Mutating a minibinder against an antitoxin Panacea domain

The target was an antitoxin SocA-like Panacea domain-containing protein from Ferroplasmaceae, possibly one domain of it.

Target sequence: MGKINGAIYVKYILSRYGPLPQKKLQKLTYLTEFEYVKKHGERLSDLSYKHYYYGPYSEDIPKIEDLDENIMVGERQEGGYIIKESEYINQDEEIDIPKKISNEIDSIIKKYSDKNGKELEVLADKTEPFLEAKNLNDKINLDDFAWYYKTINSEEFLKQIEKIDKDNSKNGVYGKHLIKDNSELEHLF

Starting binder: MSDEEIEEVIDLFIEVFEKKFGPLDERMEKTARRLLRRLLKGGYSYEQVVEIIKNFRELLKNQ

This is the structural model for those sequences.
Amino acid sequence: MGKINGAIYVKYILSRYGPLPQKKLQKLTYLTEFEYVKKHGERLSDLSYKHYYYGPYSEDIPKIEDLDENIMVGERQEGGYIIKESEYINQDEEIDIPKKISNEIDSIIKKYSDKNGKELEVLADKTEPFLEAKNLNDKINLDDFAWYYKTINSEEFLKQIEKIDKDNSKNGVYGKHLIKDNSELEHLF
Amino acid sequence: MSDEEIEEVIDLFIEVFEKKFGPLDERMEKTARRLLRRLLKGGYSYEQVVEIIKNFRELLKNQ
Repeated sequence: MGKINGAIYVKYILSRYGPLPQKKLQKLTYLTEFEYVKKHGERLSDLSYKHYYYGPYSEDIPKIEDLDENIMVGERQEGGYIIKESEYINQDEEIDIPKKISNEIDSIIKKYSDKNGKELEVLADKTEPFLEAKNLNDKINLDDFAWYYKTINSEEFLKQIEKIDKDNSKNGVYGKHLIKDNSELEHLF
Repeated sequence: MSDEEIEEVIDLFIEVFEKKFGPLDERMEKTARRLLRRLLKGGYSYEQVVEIIKNFRELLKNQ
């Protein structure tokens, strides 16, 4: 369950950061949500993402665009290519989004919003949830990553890591050797 | 360590873990592998990785 509805999430991004090529919109929504998941250990939206031809993709986004009369999809020419572009056209509508959530989206998206579609594709393709969704149409499971990040961001986990890091700093350089069978590990458990 | 060497070490950790604590379901195995990869890239000793993963298992059981 996400903090906001996917339609609200998409509408907010288009109203604030649009007009956007549809490919860029897809990558911005995905990247911003994954950063939110890493930071907060919870879903930002209820959008479904999957592995598609050009990386992470949500089929929900074109459906949202089709249903909202205030979202226009147009075409323009760029270097001999046709670019589908989305724009939110109602300048007077106040979007029903909690201020804390919109502030968080703005804070996260700053590192992505000035990048072009190819740069964003490269970044999205390197994300761990995408890499785990190896095959075309595989679901990108951000809920499992939210569960993981909730645990590693927990106070108990962070205190353990902090203690270990502090002890290592006192004792000098970390060292390890490559193990090749399980005999060395068995007695450590 | 190279990425390939890290994955080989992760496989050994999972093997020993399952020997000691029983088989992991798919969700738990993926989650353990994510943590192991993070820790091994982070340069923790194997003793430290074992300590961390055992505590992580306890934290997941409480969710």

All structures and effects on binding described here were computed, and none was measured.

The first mutant changed the binder from E to K at position 15, R to K at 27, V to Q at 50 and Q to L at 63. On the target, E15 had hydrogen-bonded to N182 and Q63 to T151, R27 had met D144 and W147, and V50 had rested on L188 and F189. Benchmarked against the starting design, the mutant ranked far lower for predicted binding and was dropped. It had no reliable pose, so the cause was unclear.

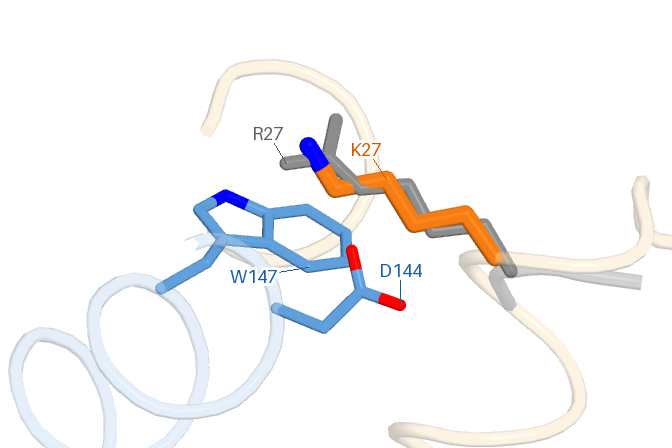
R to K at binder position 27 near target D144 and W147, with the old side chain gray, the new one orange and target residues blue. In every panel, a dashed line is a polar contact in that particular model; only those that persist from model to model count as bonds in the text.

The next mutant carried V to T at position 9, V to A at 50, L to R at 60 and N to A at 62. V9 and N62 had made little or no contact, while V50 lay against target L188 and F189, and L60 against W147 and T151. The prediction was a looser binder, and it was set aside. A50 and R60 kept the same partners, but binder Q48 and E51 lost hydrogen bonds, perhaps through a subtle shift of the third helix.

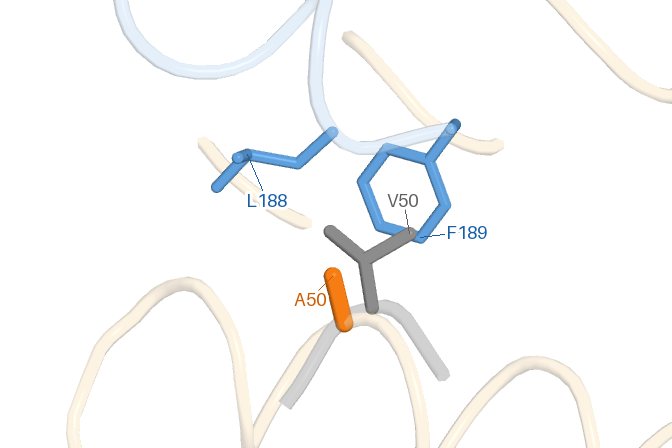
V to A at binder position 50, with target L188 and F189.

Then came G to E at position 43, Y to W at 46, I to M at 53 and L to Y at 59. G43 and I53 had only brushed the target, Y46 had lain along its K176, H177 and I179, and L59 had touched its T151, E156 and F157. Predicted binding moved sharply downward, and the starting design stayed. W46 reached target L185 and L188, but Y59 left E156 and F157, and M53 lost touch. The larger rings may have fitted poorly.

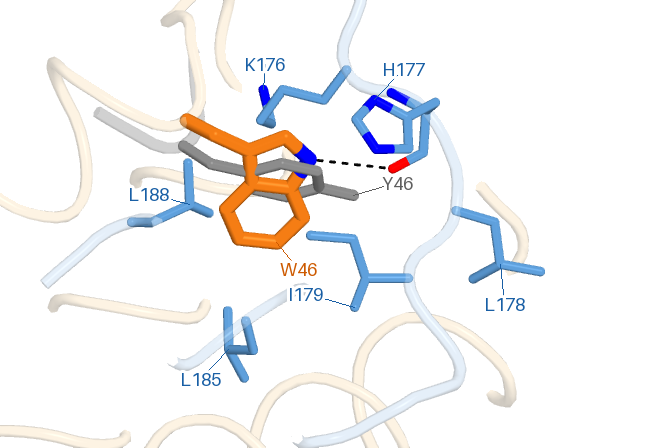
Y to W at binder position 46, with target K176, H177, L178, I179, L185 and L188.

Another mutant combined E to P at position 5, F to M at 13, K to Q at 20 and E to I at 47. On the target, E5 had touched L178, F13 both L185 and F189, K20 F189, and E47 L188. On evaluation, it was predicted to bind more weakly and was not kept. P5 lost its contact, M13 no longer reached target F189, and Q20 only grazed it. Leaving that aromatic ring less covered was a plausible cost.

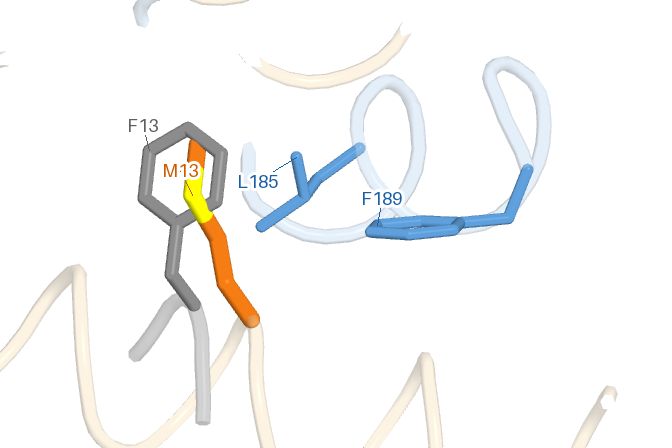
F to M at binder position 13, with target L185 and F189.

Next were T to Q at position 31, L to I at 35, R to L at 38 and I to V at 52. T31 had rested on target W147 and Y148, L35 on F157, and I52 on F157, I161 and I164, while R38 had skimmed Y148, Y149 and I152. With these adopted, the target was expected to be held more tightly, and the mutant became the best design so far. Q31 added a hydrogen bond to target T151, I35 reached Y148, and L38 settled against I152 and F157, though V52 kept only I164. A longer polar side chain at 31 and an uncharged one beside the hydrophobic patch probably helped.

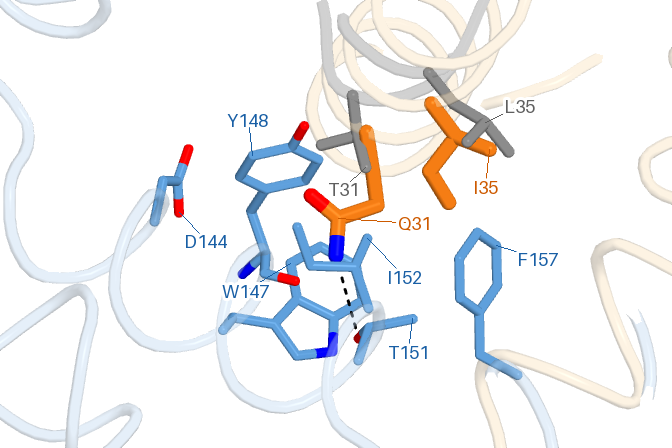
T to Q at binder position 31 and L to I at 35, with target W147, Y148, T151, I152 and F157.

That design then received V to L at position 16, R to M at 34, Q to N at 48 and I to D at 53. V16 had sat among target N182, L185, E186 and F189, R34 had formed salt bridges with E132 and D144, Q48 had met I164, and I53 had touched F189. Taken as a set, the mutations strongly disfavored predicted binding and were discarded. The pose shifted, M34 could form no salt bridges, and D53 left target F189. Removing a positive charge near acids and adding a negative one near a hydrophobic ring were both likely costs.

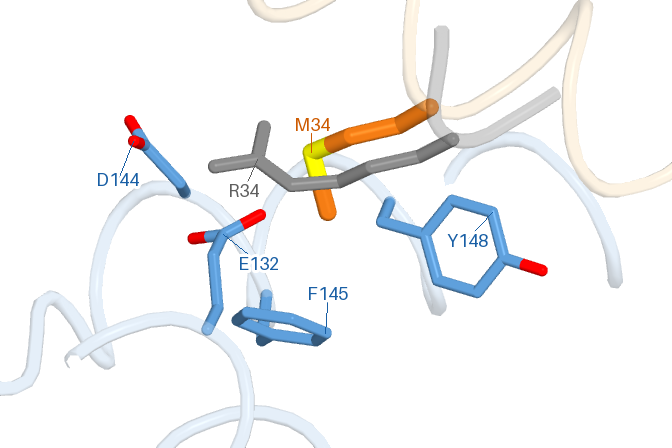
R to M at binder position 34, with target E132, D144, F145 and Y148.

The following mutant had F to L at position 13, R to E at 27, Y to H at 46 and E to S at 58. F13 had covered target L185 and F189, R27 had paired with D144, Y46 had hydrogen-bonded to the H177 backbone, and E58 had grazed E156. Compared with the best design so far, it ranked lower for predicted binding and was rejected. L13 kept its partners and S58 bonded to target E156, but H46 lost the backbone bond and E27 the salt bridge. An acid probably suited the area around D144 poorly.

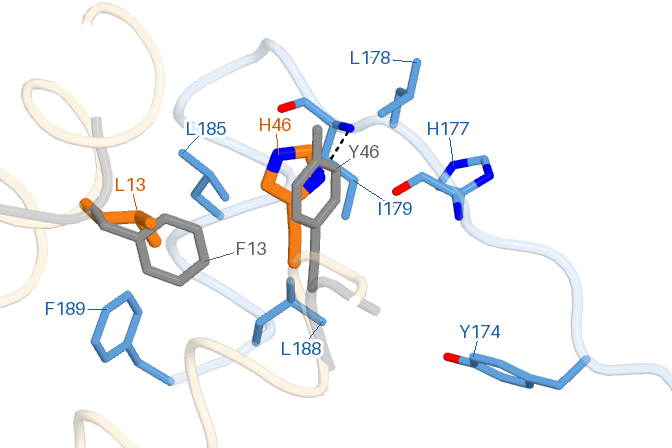
Y to H at binder position 46 and F to L at 13, with target Y174, H177, I179, L185 and F189.

Another set was K to E at position 19, Q to T at 31, E to S at 47 and V to I at 52. K19 had paired with target E186, Q31 had engaged W147, Y148 and T151, E47 had touched L188, and V52 had touched I164. The modelled outcome was looser binding, so nothing was carried forward. E19 put like charges together at target E186, and T31 kept only Y148. Either could explain the decline.

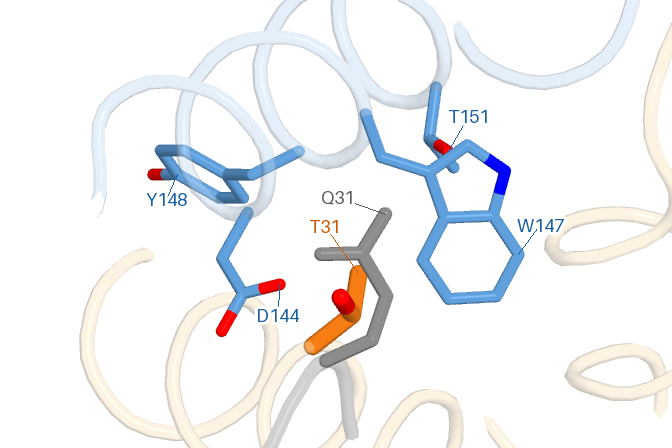
Q to T at binder position 31, with target D144, W147, Y148 and T151.

Then followed M to A at position 28, K to R at 30, V to A at 50 and L to Q at 59. K30 had lacked a steady partner, while M28 had touched target W147, V50 L188 and F189, and L59 T151, E156 and F157. The direction of predicted binding was upward, and this became the best design so far. R30 formed a salt bridge with target D144, a plausible source of the gain, since A28 and Q59 made only faint contact. A50 kept its partners. It had also appeared in an earlier, lower-ranked mutant, a reminder that a group's outcome need not reflect each member.

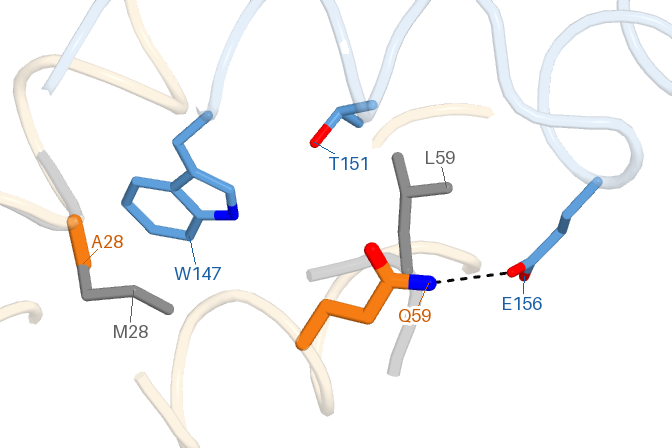
L to Q at binder position 59 and M to A at 28, with target W147, T151 and E156 and the old binder overlaid on the new pose.

On this background came M to T at position 1, E to Q at 15, R to K at 30 and I to P at 35. M1 and E15 had hardly met the target, R30 had paired with its D144, and I35 had leaned on its Y148. Once evaluated, the mutant was predicted to bind much more weakly and was dropped. T1 and Q15 gained contacts, but K30 lost the salt bridge and binder Q31 lost its bond to target T151. Proline, which lacks a backbone NH, may have distorted the second helix.

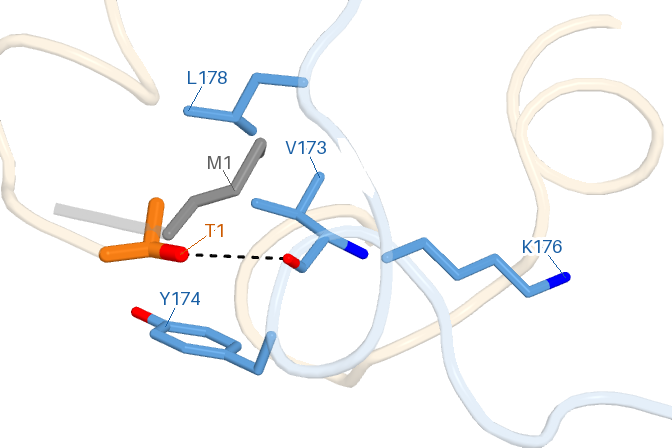
M to T at binder position 1, with target V173, Y174, K176 and L178.

The next mutations were V to M at position 9, F to L at 13, A to R at 28 and L to E at 39. V9 had touched target I179 and F13 both L185 and F189, while A28 had grazed W147, and L39 F157 and I161. Had these been adopted, the predicted hold on the target would have been far weaker, so they were left out. L13 lost target F189 this time, R28 found no partner, and E39 lay against F157, where a charge was probably unfavorable.

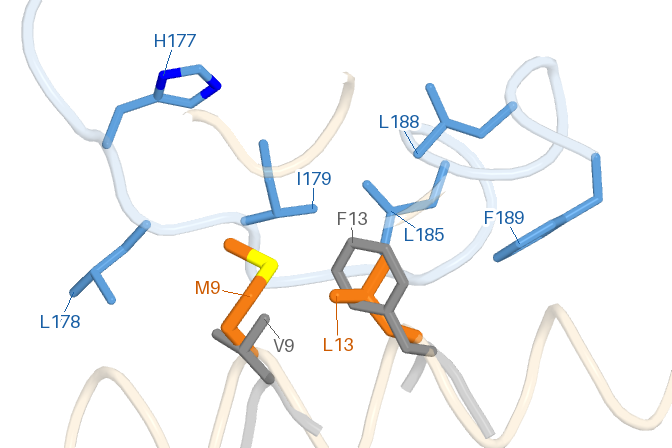
V to M at binder position 9 and F to L at 13, with target I179, L185 and F189.

Another mutant carried E to Y at position 15, L to A at 38, V to P at 52 and L to N at 60. L38 had lain against target I152 and F157, and V52 against F157, while E15 and L60 were marginal. Together, the mutations appeared to disfavor binding heavily in the model and were not kept. No trustworthy pose emerged. A proline within the third helix and less hydrophobic bulk at 38 were possible causes.

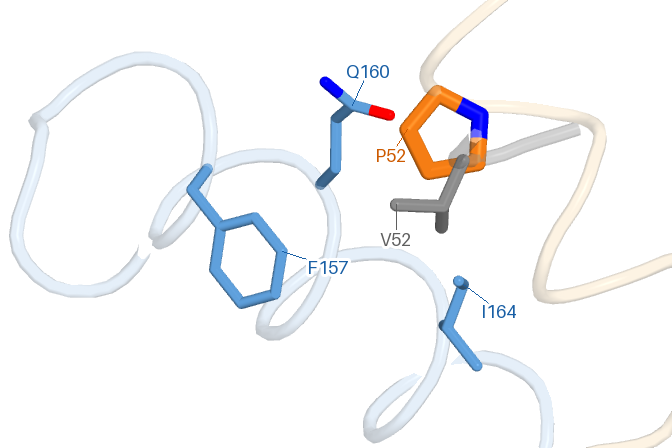
V to P at binder position 52, overlaid on the earlier design's pose, with target F157, Q160 and I164.

Next came L to M at position 12, R to K at 30, Q to F at 31 and Q to K at 59. L12 had lined the target's loop from I179 to N182, R30 had paired with D144, Q31 had hydrogen-bonded to T151 and the backbone of W147 and Y148, and Q59 had been peripheral. Against the best design so far, the mutant ranked lower for predicted binding and was set aside. M12 lost target K180, K30 again missed D144, and F31 kept its neighbors without the hydrogen bonds. Bulk apparently could not replace those polar links.

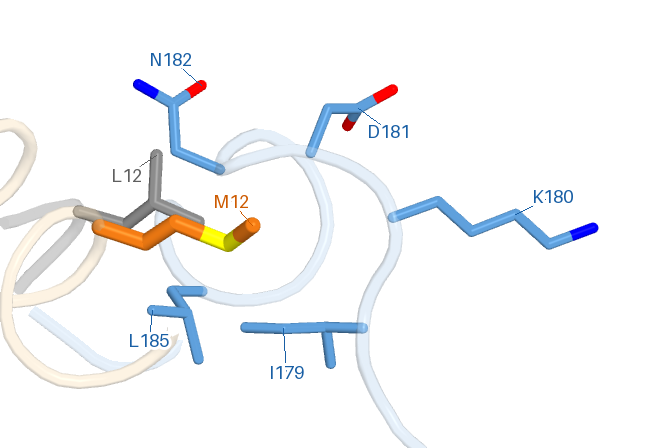
L to M at binder position 12, with target I179, K180, D181, N182 and L185.

A further mutant had F to W at position 17, I to W at 35, G to M at 43 and Y to W at 44. F17 had touched target F189, I35 had touched Y148, G43 had skimmed V173 and K176, and Y44 had engaged I164, D165 and K176. The computed result was a far looser binder, which was discarded. Its pose was too uncertain to read, although enlarging all these side chains may have crowded the fold or the interface.

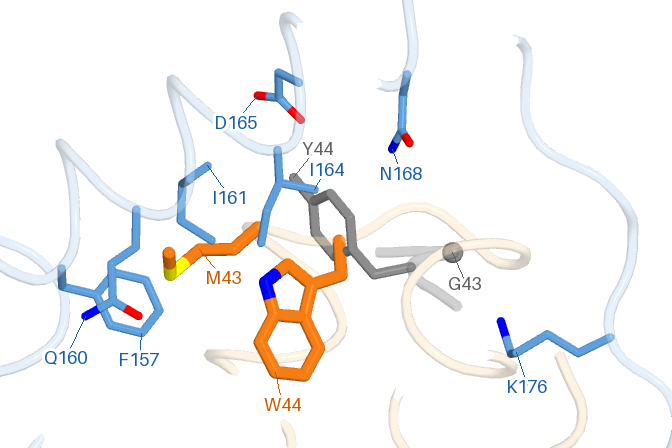
Y to W at binder position 44 and G to M at 43, overlaid on the earlier design's pose, with target I161, I164, D165, N168 and K176.

Then came R to N at position 30, Q to N at 31, R to Y at 37 and Q to L at 59. R30 had paired with target D144 and Q31 had bonded to W147, Y148 and T151, while R37 and Q59 made only passing contact. Predicted binding went downward, and the best design so far stood. L59 regained target T151, but N30 formed no salt bridge and N31 lost the hydrogen bonds. Asparagine shares glutamine's amide, so its shorter reach probably mattered at 31.

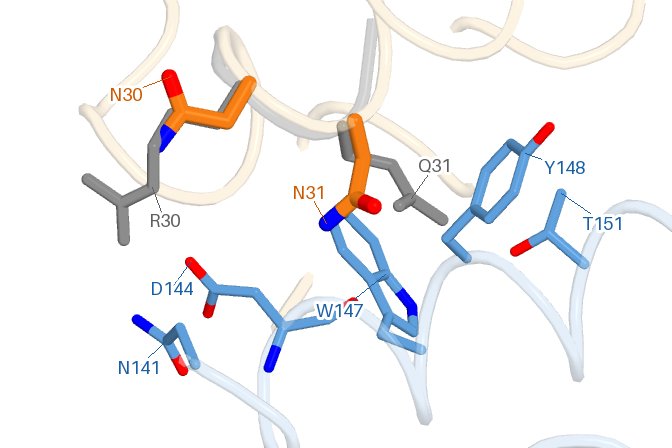
Q to N at binder position 31 and R to N at 30, with target D144, W147, Y148 and T151.

Another mutant combined R to Q at position 34, Y to F at 44, K to R at 54 and F to M at 56. R34 had paired with target E132 and D144, Y44 had hydrogen-bonded to D165, K54 had met L188 and F189, and F56 had touched T151, E156 and F157. When evaluated, it was predicted to bind far more weakly and was rejected. R54 kept its contacts, but Q34 lost the salt bridges, F44 lacked the hydroxyl for target D165, and M56 left T151 and E156. These losses probably added up.

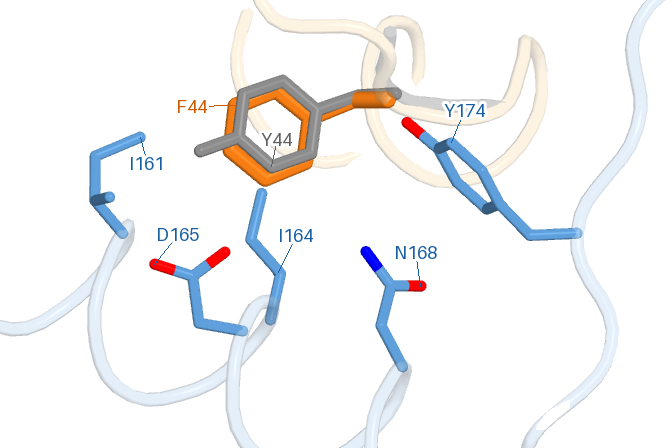
Y to F at binder position 44, with target I161, I164, D165, N168 and Y174.

The best design overall carried M to A at position 28, K to R at 30, T to Q at 31, L to I at 35, R to L at 38, V to A at 50, I to V at 52 and L to Q at 59. It had a confidently modelled interface and was predicted to bind far better than the start.

Final binder: MSDEEIEEVIDLFIEVFEKKFGPLDERAERQARRILRLLLKGGYSYEQVAEVIKNFREQLKNQ

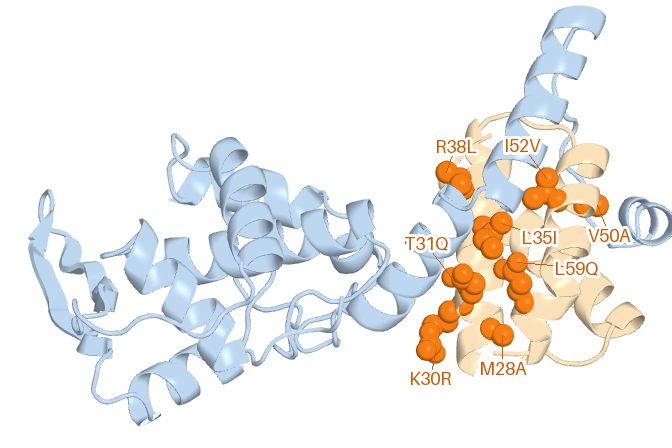
The whole final complex, with the target pale blue, the binder pale orange and side chains that differ from the start as orange spheres.

No mutation was tested alone, so each preference remained an inference. The predictions favored arginine at binder positions 27, 30 and 34, facing target D144 and E132, and lysine at 19, facing E186. They favored glutamine at 31, long and polar enough to bond with target T151 while lying against W147 and Y148.

They also favored hydrophobic binder residues over the target's nonpolar patches: I35 at Y148, then L38, V52 and F56 at F157, and F13, V16, F17, A50 and I53 around F189. Binder L12 lined the loop at target I179, and tyrosines at 44 and 46 supplied both rings and hydrogen bonds, to target D165 and the H177 backbone. The predictions argued against prolines inside the helices, several bulky replacements at once, shorter or uncharged substitutes for the three arginines, and acids beside the target's acidic or hydrophobic patches.